On EsaB, a type VII secretion system accessory factor from Staphylococcus aureus, our antibody Fv covers a surface made of the N-terminal tail, the adjoining strands, one face of a helix and a patch around a short helical turn. All structures and outcomes here are computed predictions, and none is a measurement.

The target sequence: MNQHVKVTFDFTNYNYGTYDLAVPAYLPIKNLIALVLDSLDISIFDVNTQIKVMTKGQLLVENDRLIDYQIADGDILKLL

The starting Fv: VH: QITLKESGPTLVKPTQTLTLTCTFSGFSKPSPFDETSWIRQPPGKALEWLASILNIGEKNYNPSLKSRLTVTKDTSKNQVVLTMTNMDPVDTATYYCARHDTDNEDYWGQGTLVTVSS VL: DIQMTQSPSSLSTSVGDRVTITCRASQDINNYLAWYQQKPGKAPKLLIYDASTLESGVASRFSGSGSGTDFTFTISSLQPEDVATYFCQQYYNPPVTFGQGTKLEIK

The two are predicted to dock like this:
């Protein structure tokens, strides 16, 4: 019904680790980041809603969606 | 064995509120991003997506019906509940719940026919 | 909302024939399209996702192709158990939407 993509989230700029997750591809980045952090029980206030796709060199911002940028399994998403 | 089952009334009067419950079991690796959806099919017509909820709680509604729909979950009972207000005879349909897991596997209940009639 | 239009609405053909059903999206949906089989009184069954990927356990006579707005579903050799209604579904943009279906019968 809705596609999930298996990606690595890199939160090391905020002194957290890297996390392999299968997430919905249709969510805006702002919503996706909030839900991912919640699922990991991580609290970051005033989170920067910018993601660099390390494997592709792309920048995604708050209203962008993974589905629009053809993010594939194995891509690495670093929270800036 | 993974199962989904819809339960609720089969006959509803116009203007009444419909409440349907989806009960699921047999999922060995639940994820916060597993999705449960409600879909209906009027007799002889196309399927229509109504609403969905992620295990973590994020909800989505069909915009054309959003003012009439509420979806909730009860994780302790493995249940997802749909409430649809102000039922009308045009809402007569088979109502399905379906679950889409993070491995992109689809599971459907058998469906329940809800007739809206005086 | 993205509208999905199927063609034909019904089809009657013989066992062993090649069956072709098309689905057109009202806007570019990349490859985010699924094909379902629904037998009378039963829930839909997913056959194909991402336009061309067979779901686990689905017979190899089923296939799908296309991207963007135009998609094709094919049964290479029709079997008696394939009598059903077939429909596409897009999942690129919420709300997810379905084609109206193609009813497939055997002569």
């Amino acid at each position: 019904m809705n596609q999930h993509v298996k990606v690595t989230f890199d939160f090391t700029n905020y002194n957290y680790g890297t996390y392999d997750l299968a997430v919905p591809a249709y969510l805006p980045i702002k919503n996706l980041i909030a839900l991912v952090l919640d699922s990991l029980d991580i609290s970051i206030f005033d989170v920067n809603t910018q993601i660099k796709v390390m494997t592709k060199g792309q920048l995604l911002v708050e209203n962008d969606r993974l589905i629009d940028y053809q993010i594939a399994d194995g891509d690495i998403l670093k929270l800036l | 064995q993974i199962t989904l089952k819809e339960s609720g009334p089969t006959l509803v009067k116009p203007t009444q509120t419909l409440t349907l419950t989806c009960t699921f079991s047999g999922f060995s690796k639940p994820s916060p991003f597993d999705e449960t959806s409600w879909i209906r099919q009027p007799p002889g017509k196309a399927l229509e997506w109504l609403a969905s909820i992620l295990n973590i709680g994020e909800k989505n509604y069909n915009p054309s019906l959003k003012s009439r729909l509420t979806v909730t979950k009860d994780t302790s009972k493995n249940q997802v509940v749909l409430t649809m207000t102000n039922m009308d005879p045009v809402d007569t349909a088979t109502y399905y719940c379906a679950r889409h897991d993070t491995d992109n596997e689809d599971y459907w209940g058998q469906g329940t026919l809800v007739t809206v009639s005086s | 909302d993205i509208q999905m239009t199927q063609s034909p609405s019904s089809l009657s053909t013989s066992v062993g024939d090649r069956v072709t059903i098309t689905c057109r999206a009202s806007q570019d949906i990349n490859n985010y399209l699924a094909w379902y089989q629904q037998k009378p009184g039963k829930a839909p069954k997913l056959l194909i996702y991402d336009a061309s990927t067979l779901e686990s356990g689905v017979a190899s006579r089923f296939s799908g192709s296309g991207s963007g707005t135009d998609f094709t579903f094919t049964i290479s050799s029709l079997q008696p158990e394939d009598v059903a209604t077939y429909f596409c579904q897009q999942y690129y943009n919420p709300p997810v939407t379905f084609g109206q279906g193609t009813k497939l019968e055997i002569k």

Binder residues carry the prefix HC (heavy chain) or LC (light chain), and residues without a prefix belong to EsaB. Numbering runs sequentially along each chain and follows no antibody scheme.

At the start, HC F33 lies against V23, P24, L35, V36 and S39, with CDR-H2 beside it. CDR-H3 follows the N-terminal stretch from M1 to K6, and CDR-L3 reaches R65, I67 and D68. Each variant is built on and compared with the current lead, initially this starting design.

With HC S28E, the predicted association with the target seems to hold. Neither serine nor glutamate makes a lasting target contact from this CDR-H1 position, so the added charge apparently has nothing to act on. The substitution is not kept.

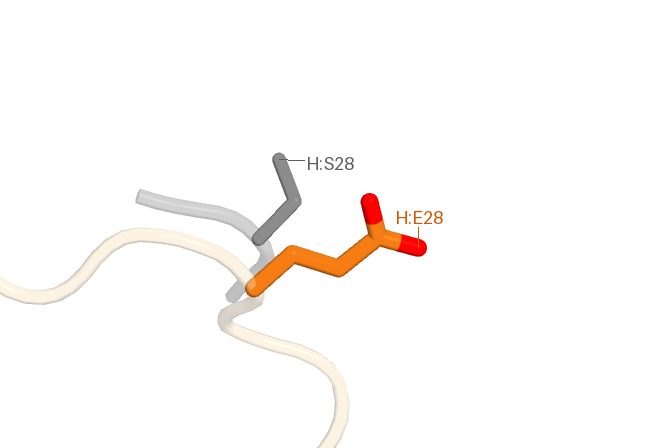
HC S28E, with no target residue near enough to draw; close-ups show the old side chain in gray, the new one in orange and target residues in blue. Dashes in these pictures mark polar contacts in a single prediction; the text counts only contacts that most of the models share.

Following HC L54F, the Fv is predicted to bind more weakly. The CDR-H2 leucine rests on P24, and phenylalanine keeps that contact while adding Y26. However, HC I56 loses L35 and D38, and HC F33 loses S39. The larger ring may gain its contact by nudging its neighbors off the helix. Leucine stays.

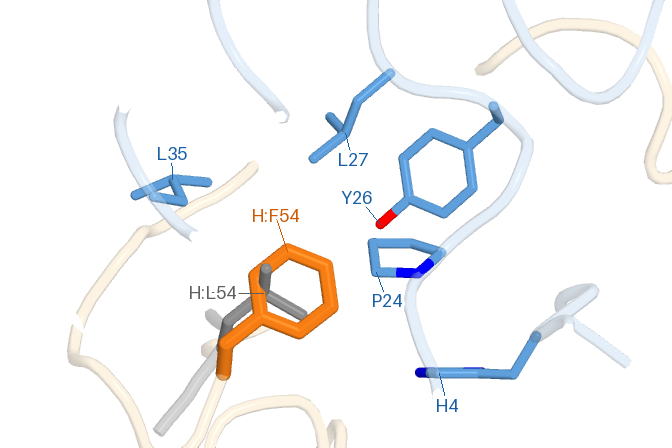
HC L54F with target residues H4, P24, Y26, L27 and L35.

The variant combining HC L54F, HC A98M and LC N93E shows a loss in predicted affinity. Methionine packs against M1, which alanine only grazed, and glutamate turns a hydrogen bond with R65 into a salt bridge. Both look attractive, but with phenylalanine on P24, HC F33 again loses S39 and HC I56 again loses L35. That repetition casts suspicion on HC L54F, though the other two cannot be judged separately. All three are dropped.

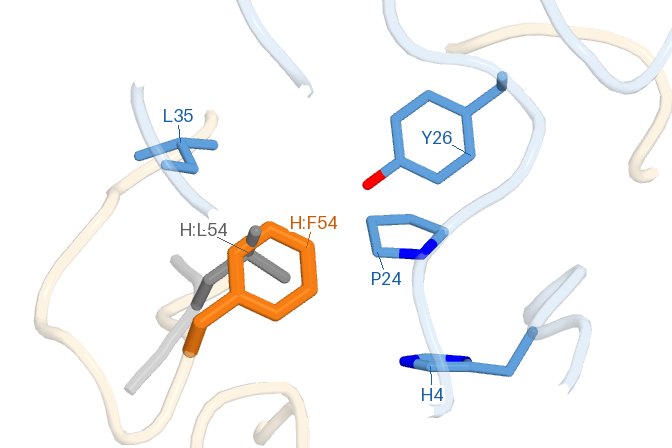
HC L54F beside target residues H4, P24, Y26 and L35.

With HC N104W, the modelled association seems about unchanged. This CDR-H3 asparagine hydrogen-bonds to the backbone of H4, whereas tryptophan spreads across M1, H4 and K6. Broader packing plausibly offsets the lost polar contact, and the current lead stands.

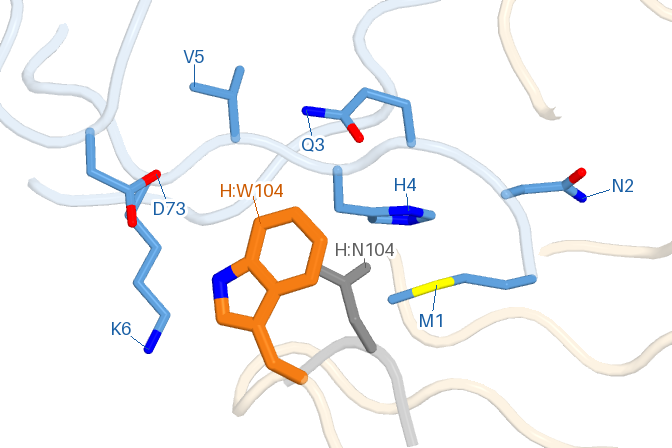
HC N104W with the target stretch from M1 to K6, plus D73.

Following HC E58Y, HC N60T and HC D106E, the Fv is expected to bind more strongly. HC E58 touched only L35, while tyrosine covers L27, N31 and L35, a largely nonpolar patch that should suit a ring better than a carboxylate. Threonine gives up the hydrogen bond that HC N60 made to Y26.

HC E106, one methylene longer than the aspartate that scarcely reached M1, now packs against that residue and hydrogen-bonds to its backbone. Either set of new contacts could contribute, but the credit belongs to the trio, which is carried forward as the current lead.

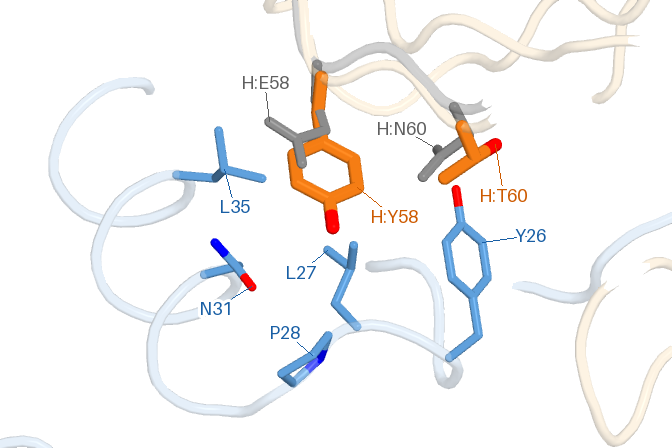
HC E58Y and HC N60T with target residues Y26, L27, P28, N31 and L35.

The variant carrying LC Y32G, LC Y49T and LC D50R shows essentially no change in computed affinity. Glycine surrenders the tyrosine's packing and backbone hydrogen bond at I67. In exchange, threonine meets Q3 and arginine hydrogen-bonds to it, where their predecessors made little or no contact. The gains and losses may simply cancel, and the set is not kept.

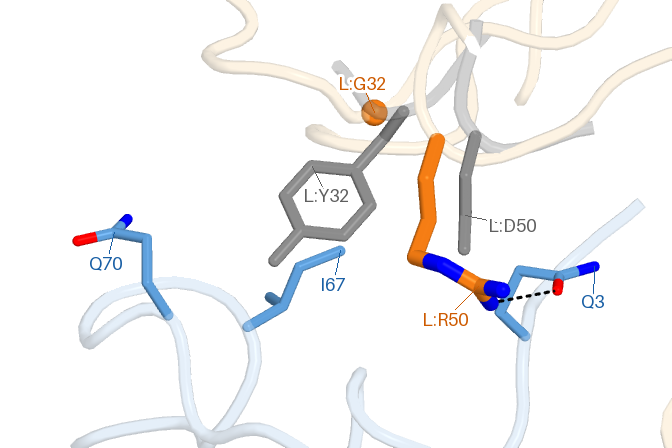
LC Y32G and LC D50R with target residues Q3, I67 and Q70.

With LC Y32R, the predicted association again seems to hold. Arginine's long side chain still lies against I67, but the hydrogen bond to that residue's backbone disappears. Together with the glycine variant, this suggests the bond is dispensable. The current lead keeps its tyrosine.

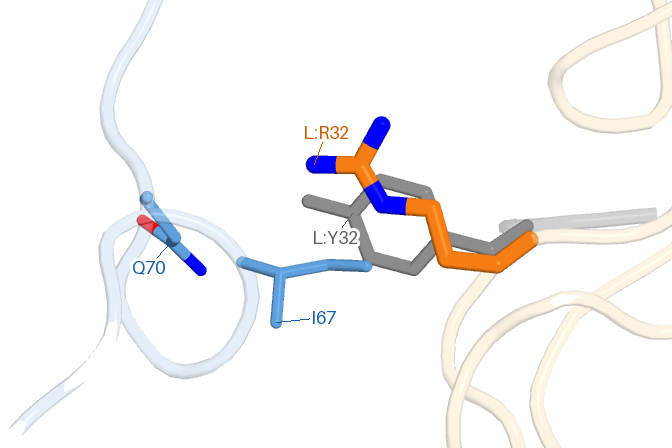
LC Y32R beside target residues I67 and Q70.

Following LC Y92Q, the Fv is predicted to bind slightly more strongly. Glutamine preserves both the backbone hydrogen bond to R65 and the hydrogen bond to D68, while shedding the ring's packing against I67. A flexible polar side chain is reasonable between two charged residues, but the contacts do not explain the small gain. This variant becomes the current lead.

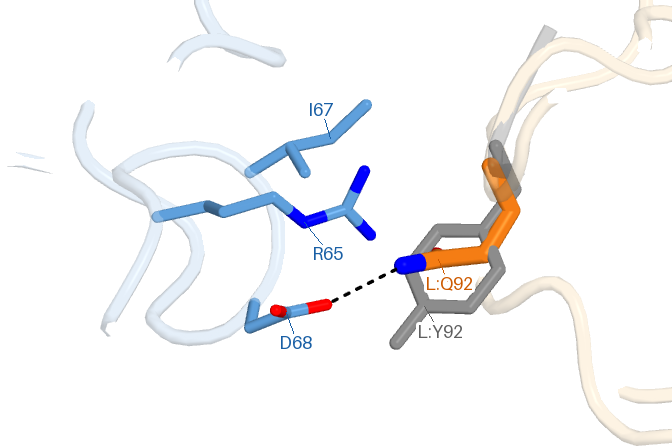
LC Y92Q with target residues R65, I67 and D68.

Variant HC H100T brings a gain in predicted affinity. Histidine packed against N2 and hydrogen-bonded to its backbone, whereas threonine only brushes the stretch from M1 to H4. The new contacts appear further along CDR-H3, where HC N104 adds packing with Q3 and a hydrogen bond to H4. A smaller residue may let the loop and the target's tail settle together more comfortably. HC H100T joins the current lead.

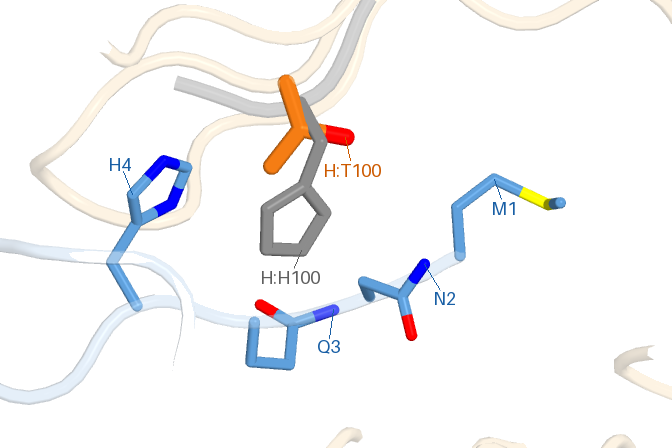
HC H100T with target residues M1, N2, Q3 and H4.

With HC I56Q, HC Y58W and HC E106Q, the modelled association seems to deteriorate. Isoleucine lay along L35, D38 and S39; its replacement keeps L35 and hydrogen-bonds to D38 but loses S39. Tryptophan covers the same residues as tyrosine, reaching nothing new for its bulk.

HC Q106 loses the glutamate's packing and hydrogen bond at M1, and LC Y36 and LC Y91 also lose contacts there, although HC E35 and HC S37 gain some. A neutral amide may suit the target's positively charged amino terminus less well than a carboxylate, but no substitution is isolated here. None is kept.

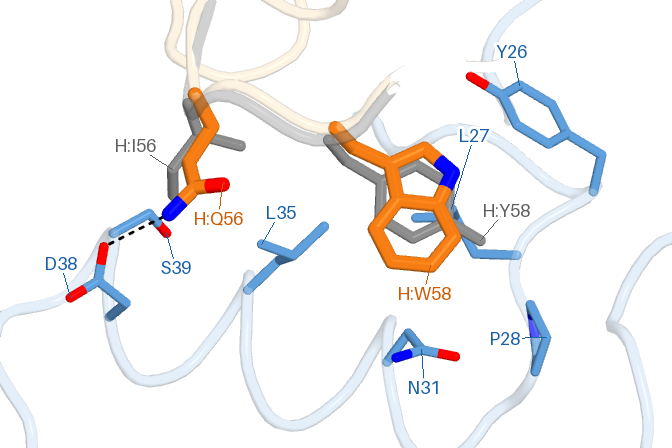
HC Y58W and HC I56Q with target residues including L27, N31, L35, D38 and S39.

Following HC I56A, HC Y58E and LC Q92Y, the Fv is expected to bind more weakly. Alanine hardly reaches L35 and leaves D38 and S39 behind. Glutamate still touches L27 and L35 and hydrogen-bonds to N31, but offers no aromatic face, while LC Y92 regains I67. Nearby, HC F33 loses S39 and HC L54 loses P24. Thinner hydrophobic cover around the helix is a likely cause, though this variant also undoes the slight gain from LC Y92Q. The current lead stands.

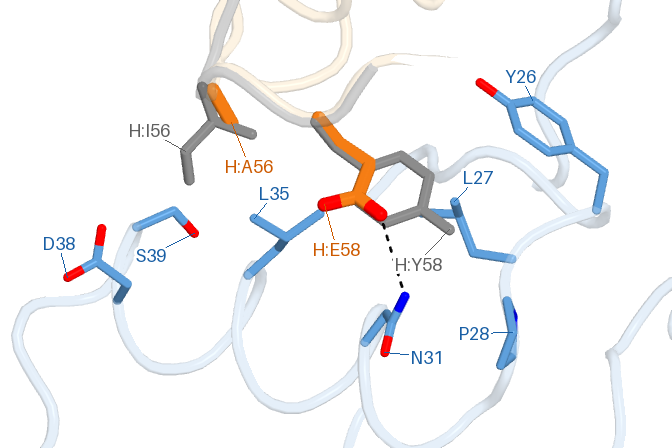
HC Y58E and HC I56A with target residues including L27, N31, L35, D38 and S39.

The variant with LC E55Q, LC P94M and LC V96P leaves computed affinity about where it was. The first position has no stable contact before or after, methionine only skims N2 and R65, and proline loses valine's faint touch on M1 and N2. These side chains seem too loosely engaged to matter much, and the set is dropped.

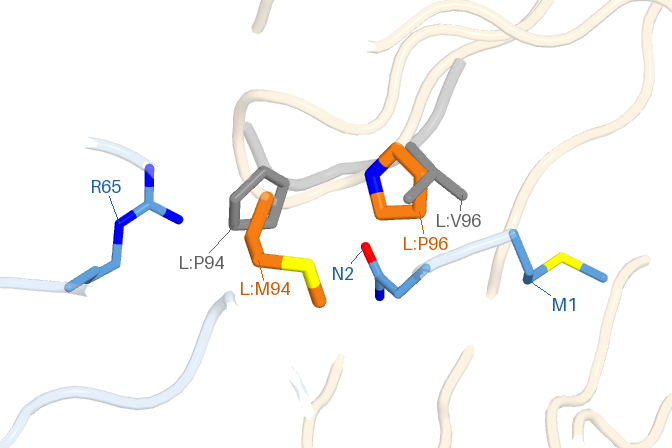
LC P94M and LC V96P with target residues M1, N2 and R65.

With LC V96L, the predicted association seems to stay level. The longer leucine closes the gap that valine left and packs against M1 and N2. Why the closer fit brings no benefit is not evident from the contacts. Valine stays.

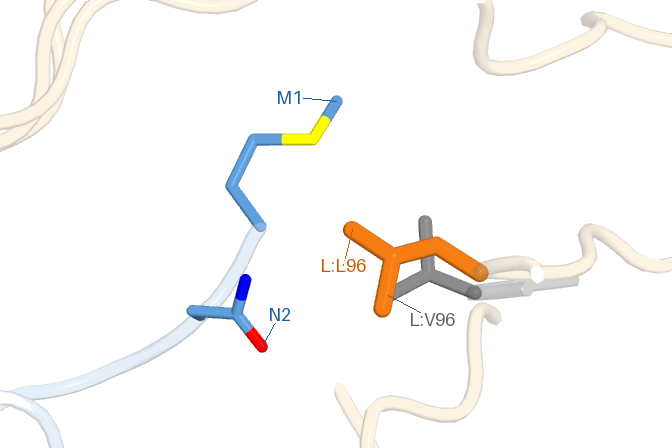
LC V96L beside target residues M1 and N2.

Following HC N104Y, the Fv is predicted to bind more weakly. In the current lead, asparagine packs against Q3 and H4 and hydrogen-bonds to both the backbone and side chain of H4. Tyrosine touches H4, V5, K6 and D73, and bonds instead to the K6 backbone and D73.

Meanwhile, HC F33 loses its backbone hydrogen bond to H4, HC L54 loses P24 and HC Y58 loses N31. Since tryptophan was tolerated here in the starting design, size alone is a poor explanation. The wider disturbance may be the cost, or asparagine may matter more after HC H100T. It is retained.

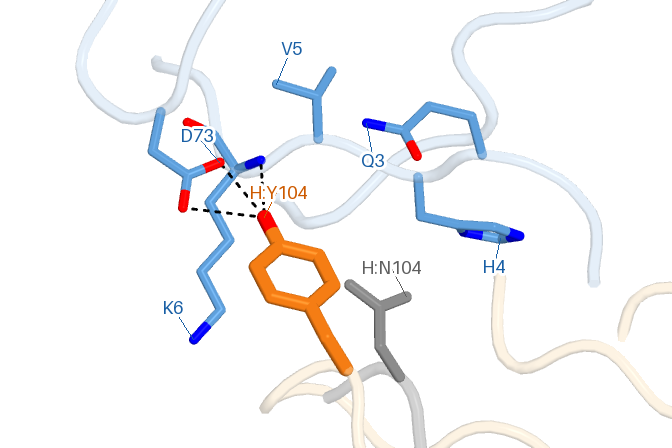
HC N104Y with target residues Q3, H4, V5, K6 and D73.

Variant LC Q92L gives no appreciable change in predicted affinity. Leucine trades the hydrogen bond to D68 for packing against I67. The backbone hydrogen bond to R65 survives with tyrosine, glutamine and leucine alike, which may be why this position is fairly forgiving. Glutamine stays.

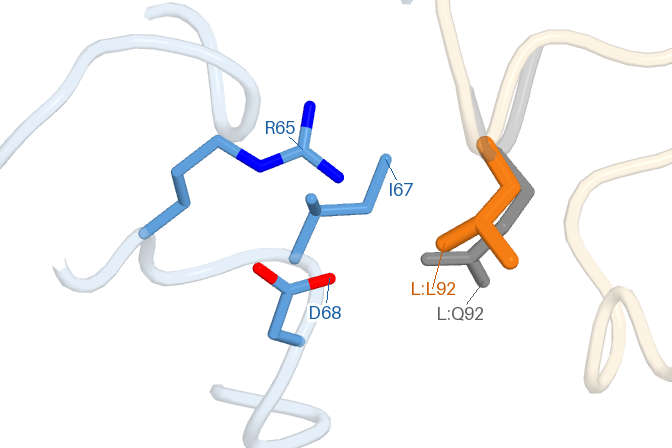
LC Q92L with target residues R65, I67 and D68.

The best design overall carries HC E58Y, HC N60T, HC H100T, HC D106E and LC Y92Q. It is predicted to bind far better than the starting Fv, and its interface is modelled with confidence.

Its sequence: VH: QITLKESGPTLVKPTQTLTLTCTFSGFSKPSPFDETSWIRQPPGKALEWLASILNIGYKTYNPSLKSRLTVTKDTSKNQVVLTMTNMDPVDTATYYCARTDTDNEEYWGQGTLVTVSS VL: DIQMTQSPSSLSTSVGDRVTITCRASQDINNYLAWYQQKPGKAPKLLIYDASTLESGVASRFSGSGSGTDFTFTISSLQPEDVATYFCQQYQNPPVTFGQGTKLEIK

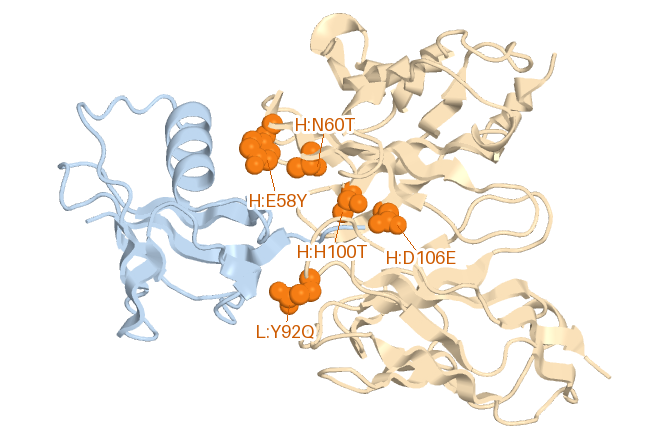
The whole final complex, with EsaB in pale blue, the Fv in pale orange and side chains that differ from the start as orange spheres.

So what does EsaB want from a binder? Over P24, L27 and the helix around L35, the predictions favor well-fitted hydrophobic cover: HC F33 at the center (never varied itself), aliphatic side chains at HC L54 and HC I56, and an aromatic at HC Y58. Support for the last two comes from combined substitutions.

Along the N-terminal tail, they favor well-placed polar groups with room to settle: a small residue at HC T100, a compact amide at HC N104 bonding to H4, and probably a long acidic side chain at HC E106 reaching M1. Framework residues, LC Q89 and LC Y91 help enclose M1, while HC E35 bonds to N2 and Y26 and HC D103 pairs with K6. The patch from R65 to D68 is more permissive, with a slight preference for glutamine over tyrosine at LC 92.

The predictions argue against phenylalanine at HC 54, tyrosine at HC 104, and combinations that shrink HC I56 or make it polar. Above all, they discourage buying a new contact at the expense of the existing fit around P24 and the helix.